Substitutions in a minibinder against a Magnolia RESTRICTED TEV MOVEMENT 2-like protein

The surface covered by the binder consisted of two strand segments and adjoining residues on the inactive protein RESTRICTED TEV MOVEMENT 2-like from Magnolia sinica. All structures and binding outcomes described here were predicted, and none was measured.

Target sequence, possibly a single domain: MSKANTARTYEDFKPLFDWKREDGSDIVVINLPGFKKEQLKLQLDAFGKMKISAERPINGNKWIRSCKDFHVPEYCIQNDIHARFNNGILYVTMPKKATQTSTQPPALPAIAAPQPLPAGVTPR

Starting sequence of the 86-residue minibinder: SPPKGWIQPEPGMYVRPSPDGSALYFMFYYADDPGSVYIERLFEVDLDDEAAIRRFLRELAESPRLRRHYPVAARVVERHRALLRQ

Folding the sequences together gives this model.
Amino acid sequence: MSKANTARTYEDFKPLFDWKREDGSDIVVINLPGFKKEQLKLQLDAFGKMKISAERPINGNKWIRSCKDFHVPEYCIQNDIHARFNNGILYVTMPKKATQTSTQPPALPAIAAPQPLPAGVTPR
Amino acid sequence: SPPKGWIQPEPGMYVRPSPDGSALYFMFYYADDPGSVYIERLFEVDLDDEAAIRRFLRELAESPRLRRHYPVAARVVERHRALLRQ
């Protein structure tokens, strides 16, 4: 009995990509038709590079994949980036920093445990 | 499920030491609500660099989405720093 050879063959898919600049945010829009939310991977590294990858099976050992990366603009707040996926379209929202002079760096974080937040409550 | 070779100290947080133990790799996952997509935030923390450790902990403390991980992350850093000093 031969070993199962599950080597995949990939068909590369280049998604439509749009970058919308709005007053409070930049929004990256990526068309990923036929993909499910669970098939997406969004990574943001410490240098501000966002890598978006997706893959899904077509049939047999054939897969379709897509990969797109971009650098988060310095005028955006990396710690506030969030994403939604709806009807095959990925929206990555990158809120902008305030236009006023930046405040002094915050004090070093305390080691003490932070107060617990209620479940499901996060600032946007 | 956690990536191979990573330890999950708590939900949404994964940690892996560098091969020589001098740094920690962190991977955090977050999503705001049921319609949101998870974002994986990656950090590399040099355990020999106090300023790097403070910057990392400051970034966690200042992130509404990641600050819940601060107590465990701080303890993981302390534990591995102590091991490195042996």

The binder's third strand paired with the target backbone at Leu42, Leu44 and Ala46, while its neighbouring loops reached Lys37 and the stretch from Asn79 to Phe85. Each design carried one substitution in the binder and was compared with the reference, the best design up to that point. Contact partners are target residues unless stated otherwise.

The first design put isoleucine in place of Arg41, a third-strand residue that lay against the target's Leu44 and hydrogen-bonded to Asn79. Next to the reference, it was predicted to bind far worse. Isoleucine still met Leu44 but could not bond to Asn79, suggesting that nonpolar contact alone was insufficient.

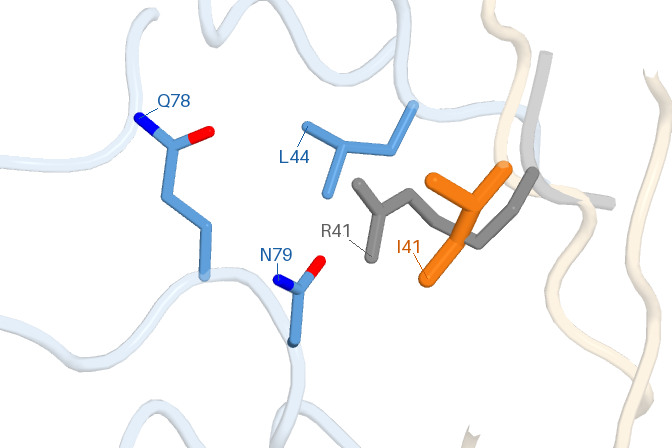
Isoleucine in place of Arg41 near Leu44, Gln78 and Asn79, with the old side chain gray, the new one orange and target residues blue. Only one of the repeated predictions is pictured each time, with dashes for its possible hydrogen bonds; only those that persist from model to model count as bonds in the text.

Threonine in place of Ser63, a loop residue resting on Asn79, left the modelled hold on the target about as it was. Threonine added a hydrogen bond to Asn79, but the pose shifted and other interactions, including the salt bridge from the binder's Arg65 to Asp80, were lost. Gains and losses may have cancelled.

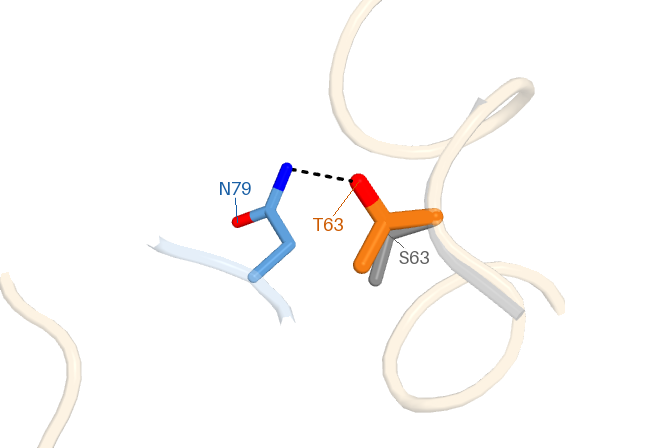
Threonine in place of Ser63 beside Asn79, with the old binder laid onto the new pose.

Glutamine was then tried in place of Val37, which nestled from a loop among the target's Lys37, Leu42, Ala83, Arg84 and Phe85 and bonded backbone to backbone with Ala83. Predicted binding fell sharply. Glutamine kept that bond and added others to the backbone of Lys37 and Leu40, but left Arg84 and Phe85. A long polar side chain probably suited this largely nonpolar pocket poorly.

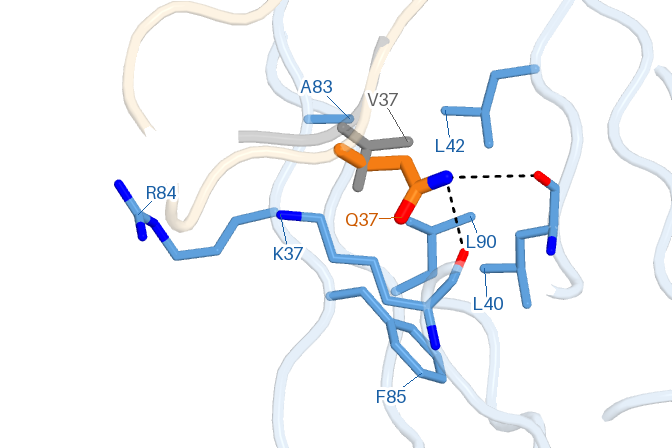
Glutamine in place of Val37 among Lys37, Leu40, Leu42, Ala83, Arg84, Phe85 and Leu90.

With alanine in place of Tyr70, a second-helix residue with no lasting target contact, predicted affinity increased, and this design became the reference. Alanine made no steady contact either. The binder's Tyr30 now leaned on Ile81, but the contacts did not clearly explain the gain.

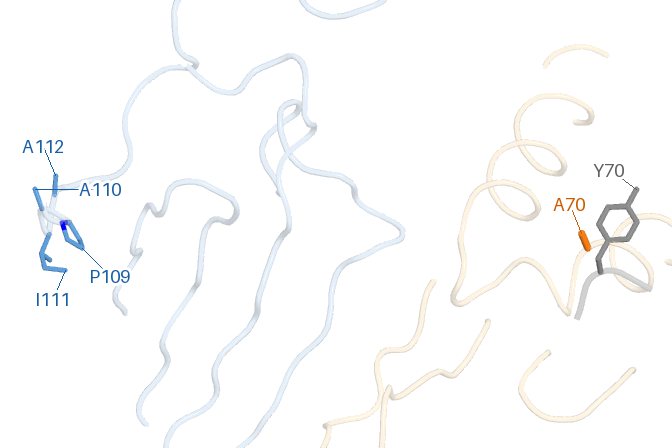
Alanine in place of Tyr70, with target residues Pro109 to Ala112.

In the new reference, Arg41 lay on Leu44 and hydrogen-bonded to Gln78, Asn79 and the backbone of Asp45. For serine in place of Arg41, the prediction was much weaker binding. Serine only grazed Leu44 and made none of those bonds. Together with isoleucine, it suggested a need for both length and a polar tip.

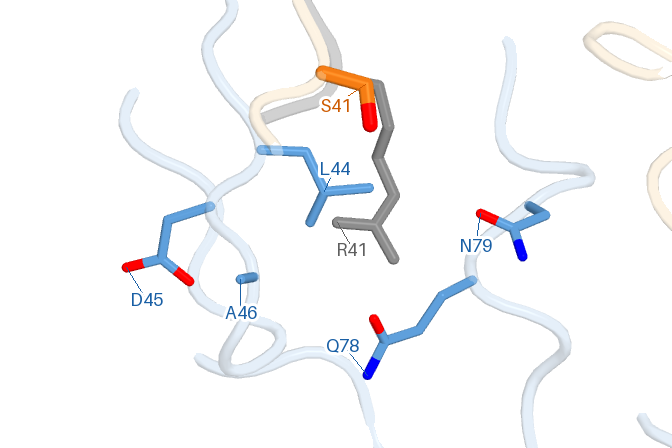
Serine in place of Arg41 near Leu44, Asp45, Gln78 and Asn79.

Leucine in place of Arg65 replaced a loop residue that lay against Asp80 and His82, hydrogen-bonded to both and formed a salt bridge with Asp80. This variant was predicted to bind about as well as the reference. Leucine touched only Asp80, while the binder's Asp32 and Phe43 settled against His82 and Asn79, respectively. The salt bridge thus appeared dispensable.

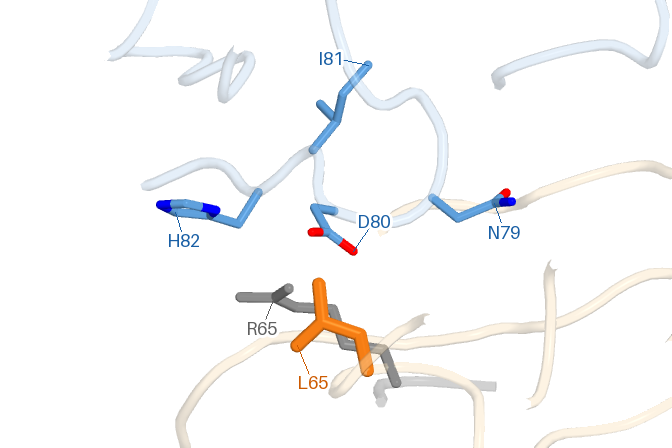
Leucine in place of Arg65 beside Asp80 and His82.

Threonine in place of Ser63 was revisited on the Ala70 reference, where the serine bonded to the backbone of Asn79. It left the computed hold looser. Threonine again touched and bonded to Asn79, but the binder's Arg41 lost its bonds to Asp45 and Gln78. The added methyl group may have disturbed neighbouring contacts, at a cost that depended on the background.

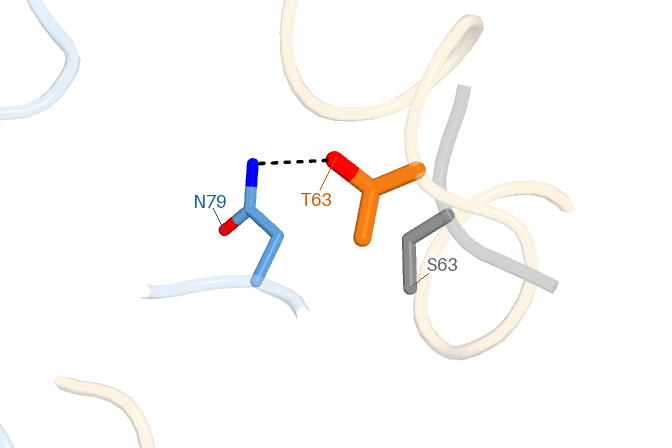
Threonine in place of Ser63 beside Asn79.

Phenylalanine in place of Tyr30 removed the hydroxyl from a second-strand residue that touched Ile81 and bonded to its backbone. Predicted binding was essentially flat. The ring now rested on Asn79, and the binder's Arg65 gave up its salt bridge while bonding to the backbone of Asn79 and Ile81. The hydroxyl seemed unnecessary, perhaps because of this rearrangement.

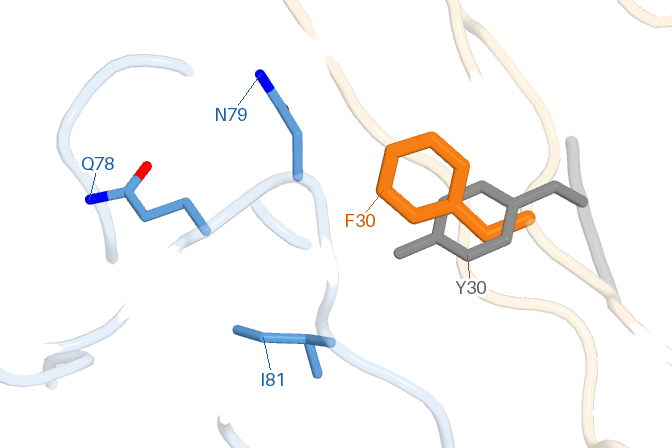
Phenylalanine in place of Tyr30 near Gln78, Asn79 and Ile81.

With asparagine in place of Asp32, a loop residue that only brushed His82, predicted affinity decreased greatly. Asparagine made fuller contact with His82, while the binder's Glu59 lost a hydrogen bond to Asn79. Since the two side chains are similar in shape, the missing negative charge was a plausible cause.

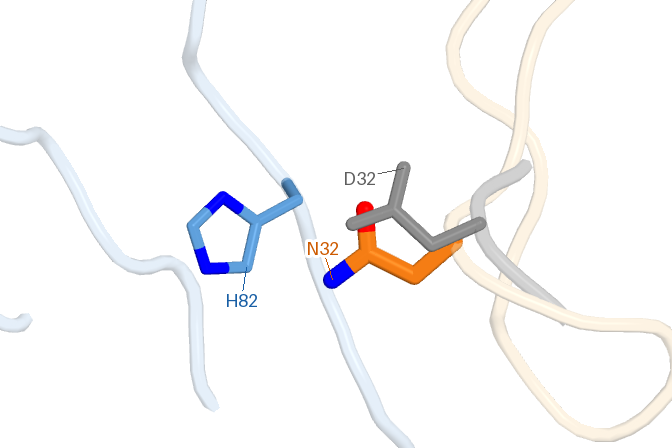
Asparagine in place of Asp32 beside His82.

For serine in place of the same Asp32, the prediction was weaker binding. Serine skimmed His82 just as aspartate had, so the contacts offered no explanation, although the charge had again been removed.

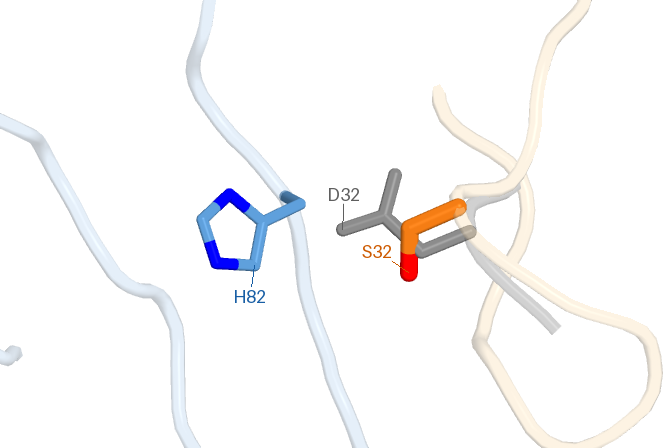
Serine in place of Asp32 beside His82, with the old binder laid onto the new pose.

Isoleucine in place of Ser36 enlarged a loop residue in faint contact with Lys37 and Ala83. Next to the reference, this design was expected to bind far worse. Isoleucine pressed against Lys37 and the binder's Val37 lost that contact, so the added bulk may have unseated its neighbour.

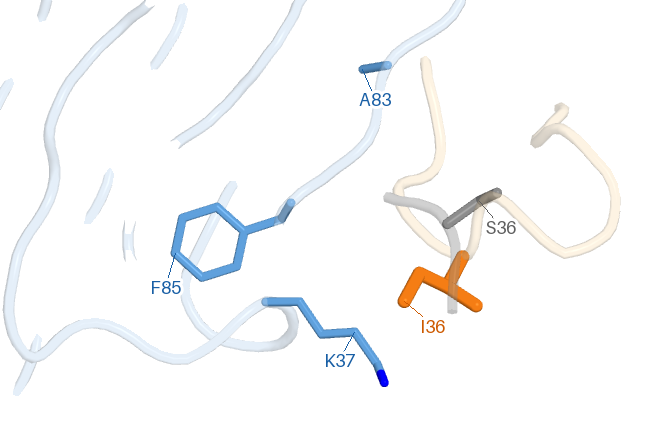
Isoleucine in place of Ser36 near Lys37, Ala83 and Phe85.

Arginine in place of Val37, the residue in the pocket by the target's Leu42, Ala83 and Phe85, left the predicted hold far looser. No reliable bound arrangement emerged. A long cationic side chain was presumably hard to accommodate in a nonpolar site flanked by Lys37 and Arg84.

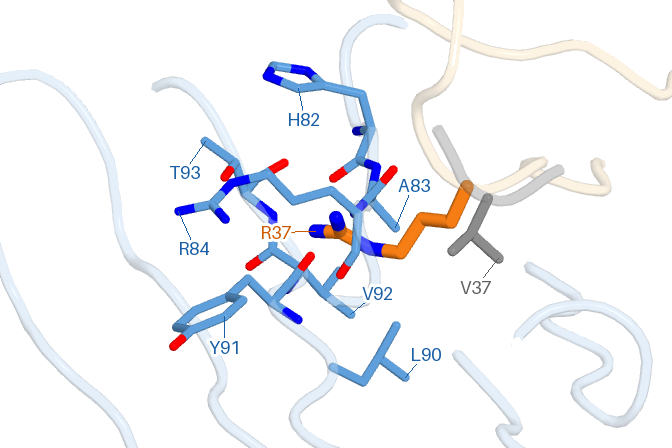
Arginine in place of Val37 near Ala83, Arg84 and Leu90, with the variant laid onto the earlier design's pose.

Tyrosine was next put in place of Arg65, the partner of Asp80 and His82. Predicted binding rose, and the design became the reference, retaining Ala70. Tyrosine lay against both residues and hydrogen-bonded to His82, while the binder's Pro64 and Asp32 packed against Asp80 and His82, respectively. The ring probably covered this patch more fully than leucine, and with less flexibility than arginine.

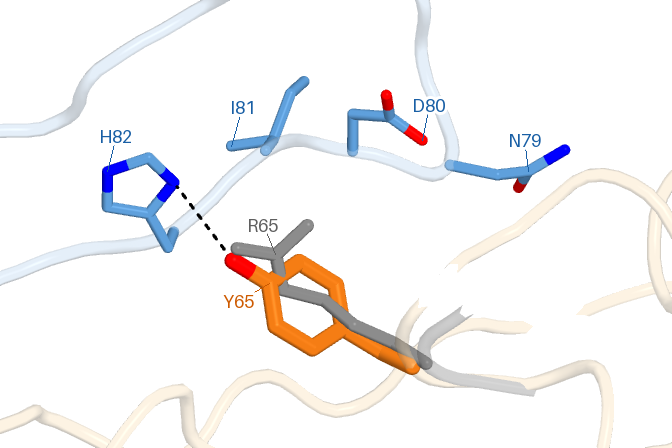
Tyrosine in place of Arg65 beside Asp80 and His82.

With glutamate in place of Asp32, which now rested on His82, predicted affinity was maintained. Glutamate kept that contact and added a salt bridge to Arg84 without evident benefit. Its tolerance, unlike that of the neutral replacements, supported a role for negative charge.

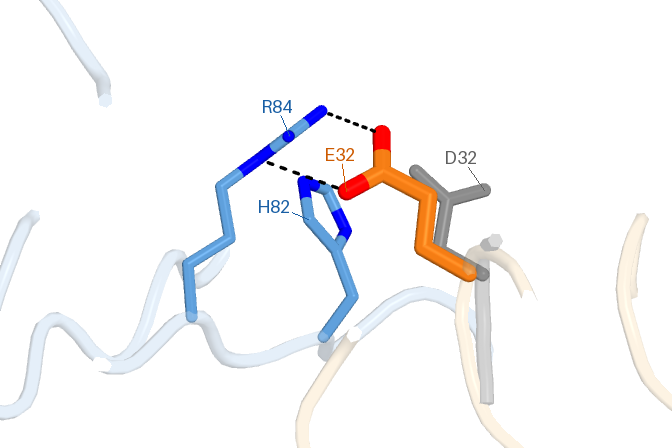
Glutamate in place of Asp32 near His82 and Arg84.

Threonine in place of Leu42 altered a binder strand residue that lay across the target's Gln43 and Asp45 and paired with the backbone of Leu44 and Ala46. The prediction was weaker binding. The pairing survived but the side-chain packing disappeared, probably because threonine was too short.

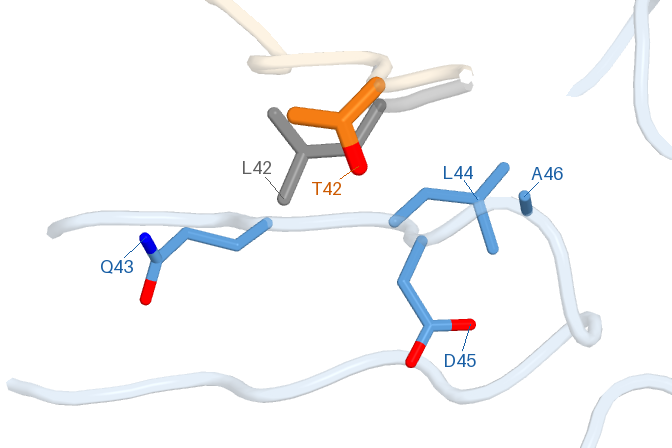
Threonine in place of Leu42 near Gln43, Leu44, Asp45 and Ala46.

Proline in place of Tyr30, whose side chain bonded to the backbone of Ile81, was predicted to bind far worse than the reference. The complex could not be modelled with confidence. Proline lacks both the aromatic ring and a backbone amide hydrogen, and may have distorted the binder's second strand.

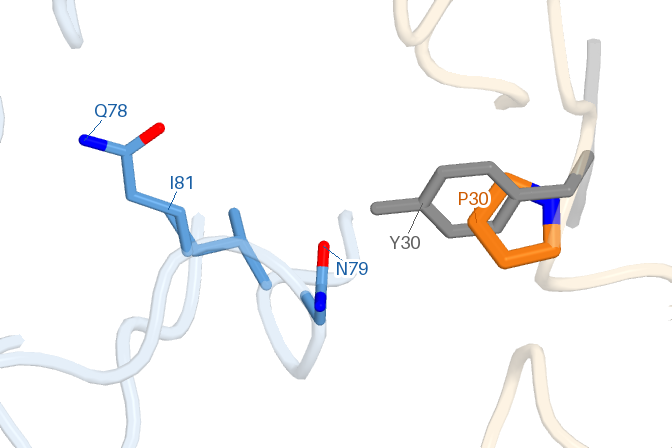
Proline in place of Tyr30 near Gln78, Asn79 and Ile81.

Glutamine in place of Val37, still seated against Leu42, Ala83 and Phe85, was repeated on the Tyr65 reference. It left the modelled hold much looser. Glutamine reached Leu40 and Leu90 and bonded to the backbone of Lys37, but again lost Phe85, consistent with a pocket that preferred a compact nonpolar group.

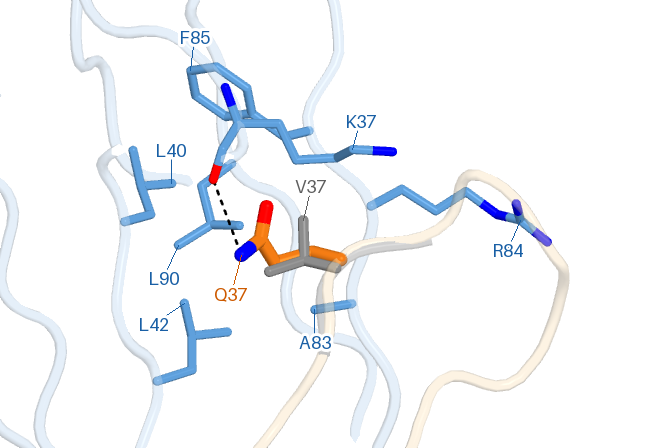
Glutamine in place of Val37 among Lys37, Leu40, Leu42, Ala83, Arg84, Phe85 and Leu90.

The best design overall combined alanine in place of Tyr70 with tyrosine in place of Arg65. It was predicted to bind far better than the starting design, through a confidently modelled interface.

Final sequence: SPPKGWIQPEPGMYVRPSPDGSALYFMFYYADDPGSVYIERLFEVDLDDEAAIRRFLRELAESPYLRRHAPVAARVVERHRALLRQ

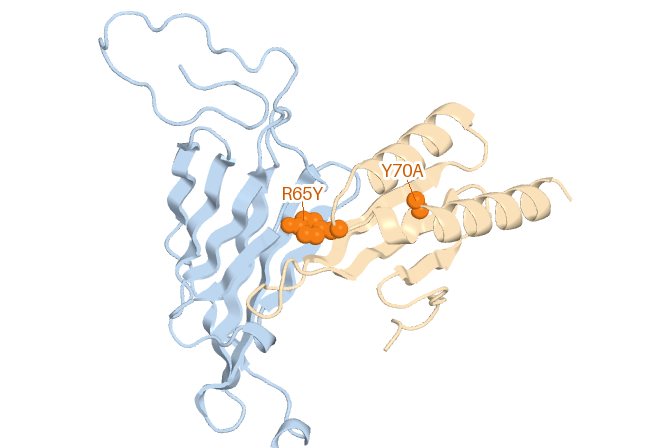
The final complex, with the target pale blue, the binder pale orange and the side chains that differ from the start as orange spheres.

The predictions favored a binder that paired its strand with the target's Leu42 to Ala46 and anchored it with specific side chains. These were a compact nonpolar valine at binder position 37 against Ala83 and Phe85, a long hydrogen-bonding arginine at 41 reaching Gln78 and Asn79, and leucine at 42 across Gln43 and Asp45. Around these, they favored tyrosine at 65 over Asp80 and His82, an aromatic ring at 30, an acid at 32, small serines at 36 and 63, and alanine over tyrosine at 70. They argued against long polar residues at 37, shorter ones at 41 or 42, bulk at 36, neutral residues at 32 and proline at 30. An added hydrogen bond or salt bridge did not by itself ensure better predicted binding.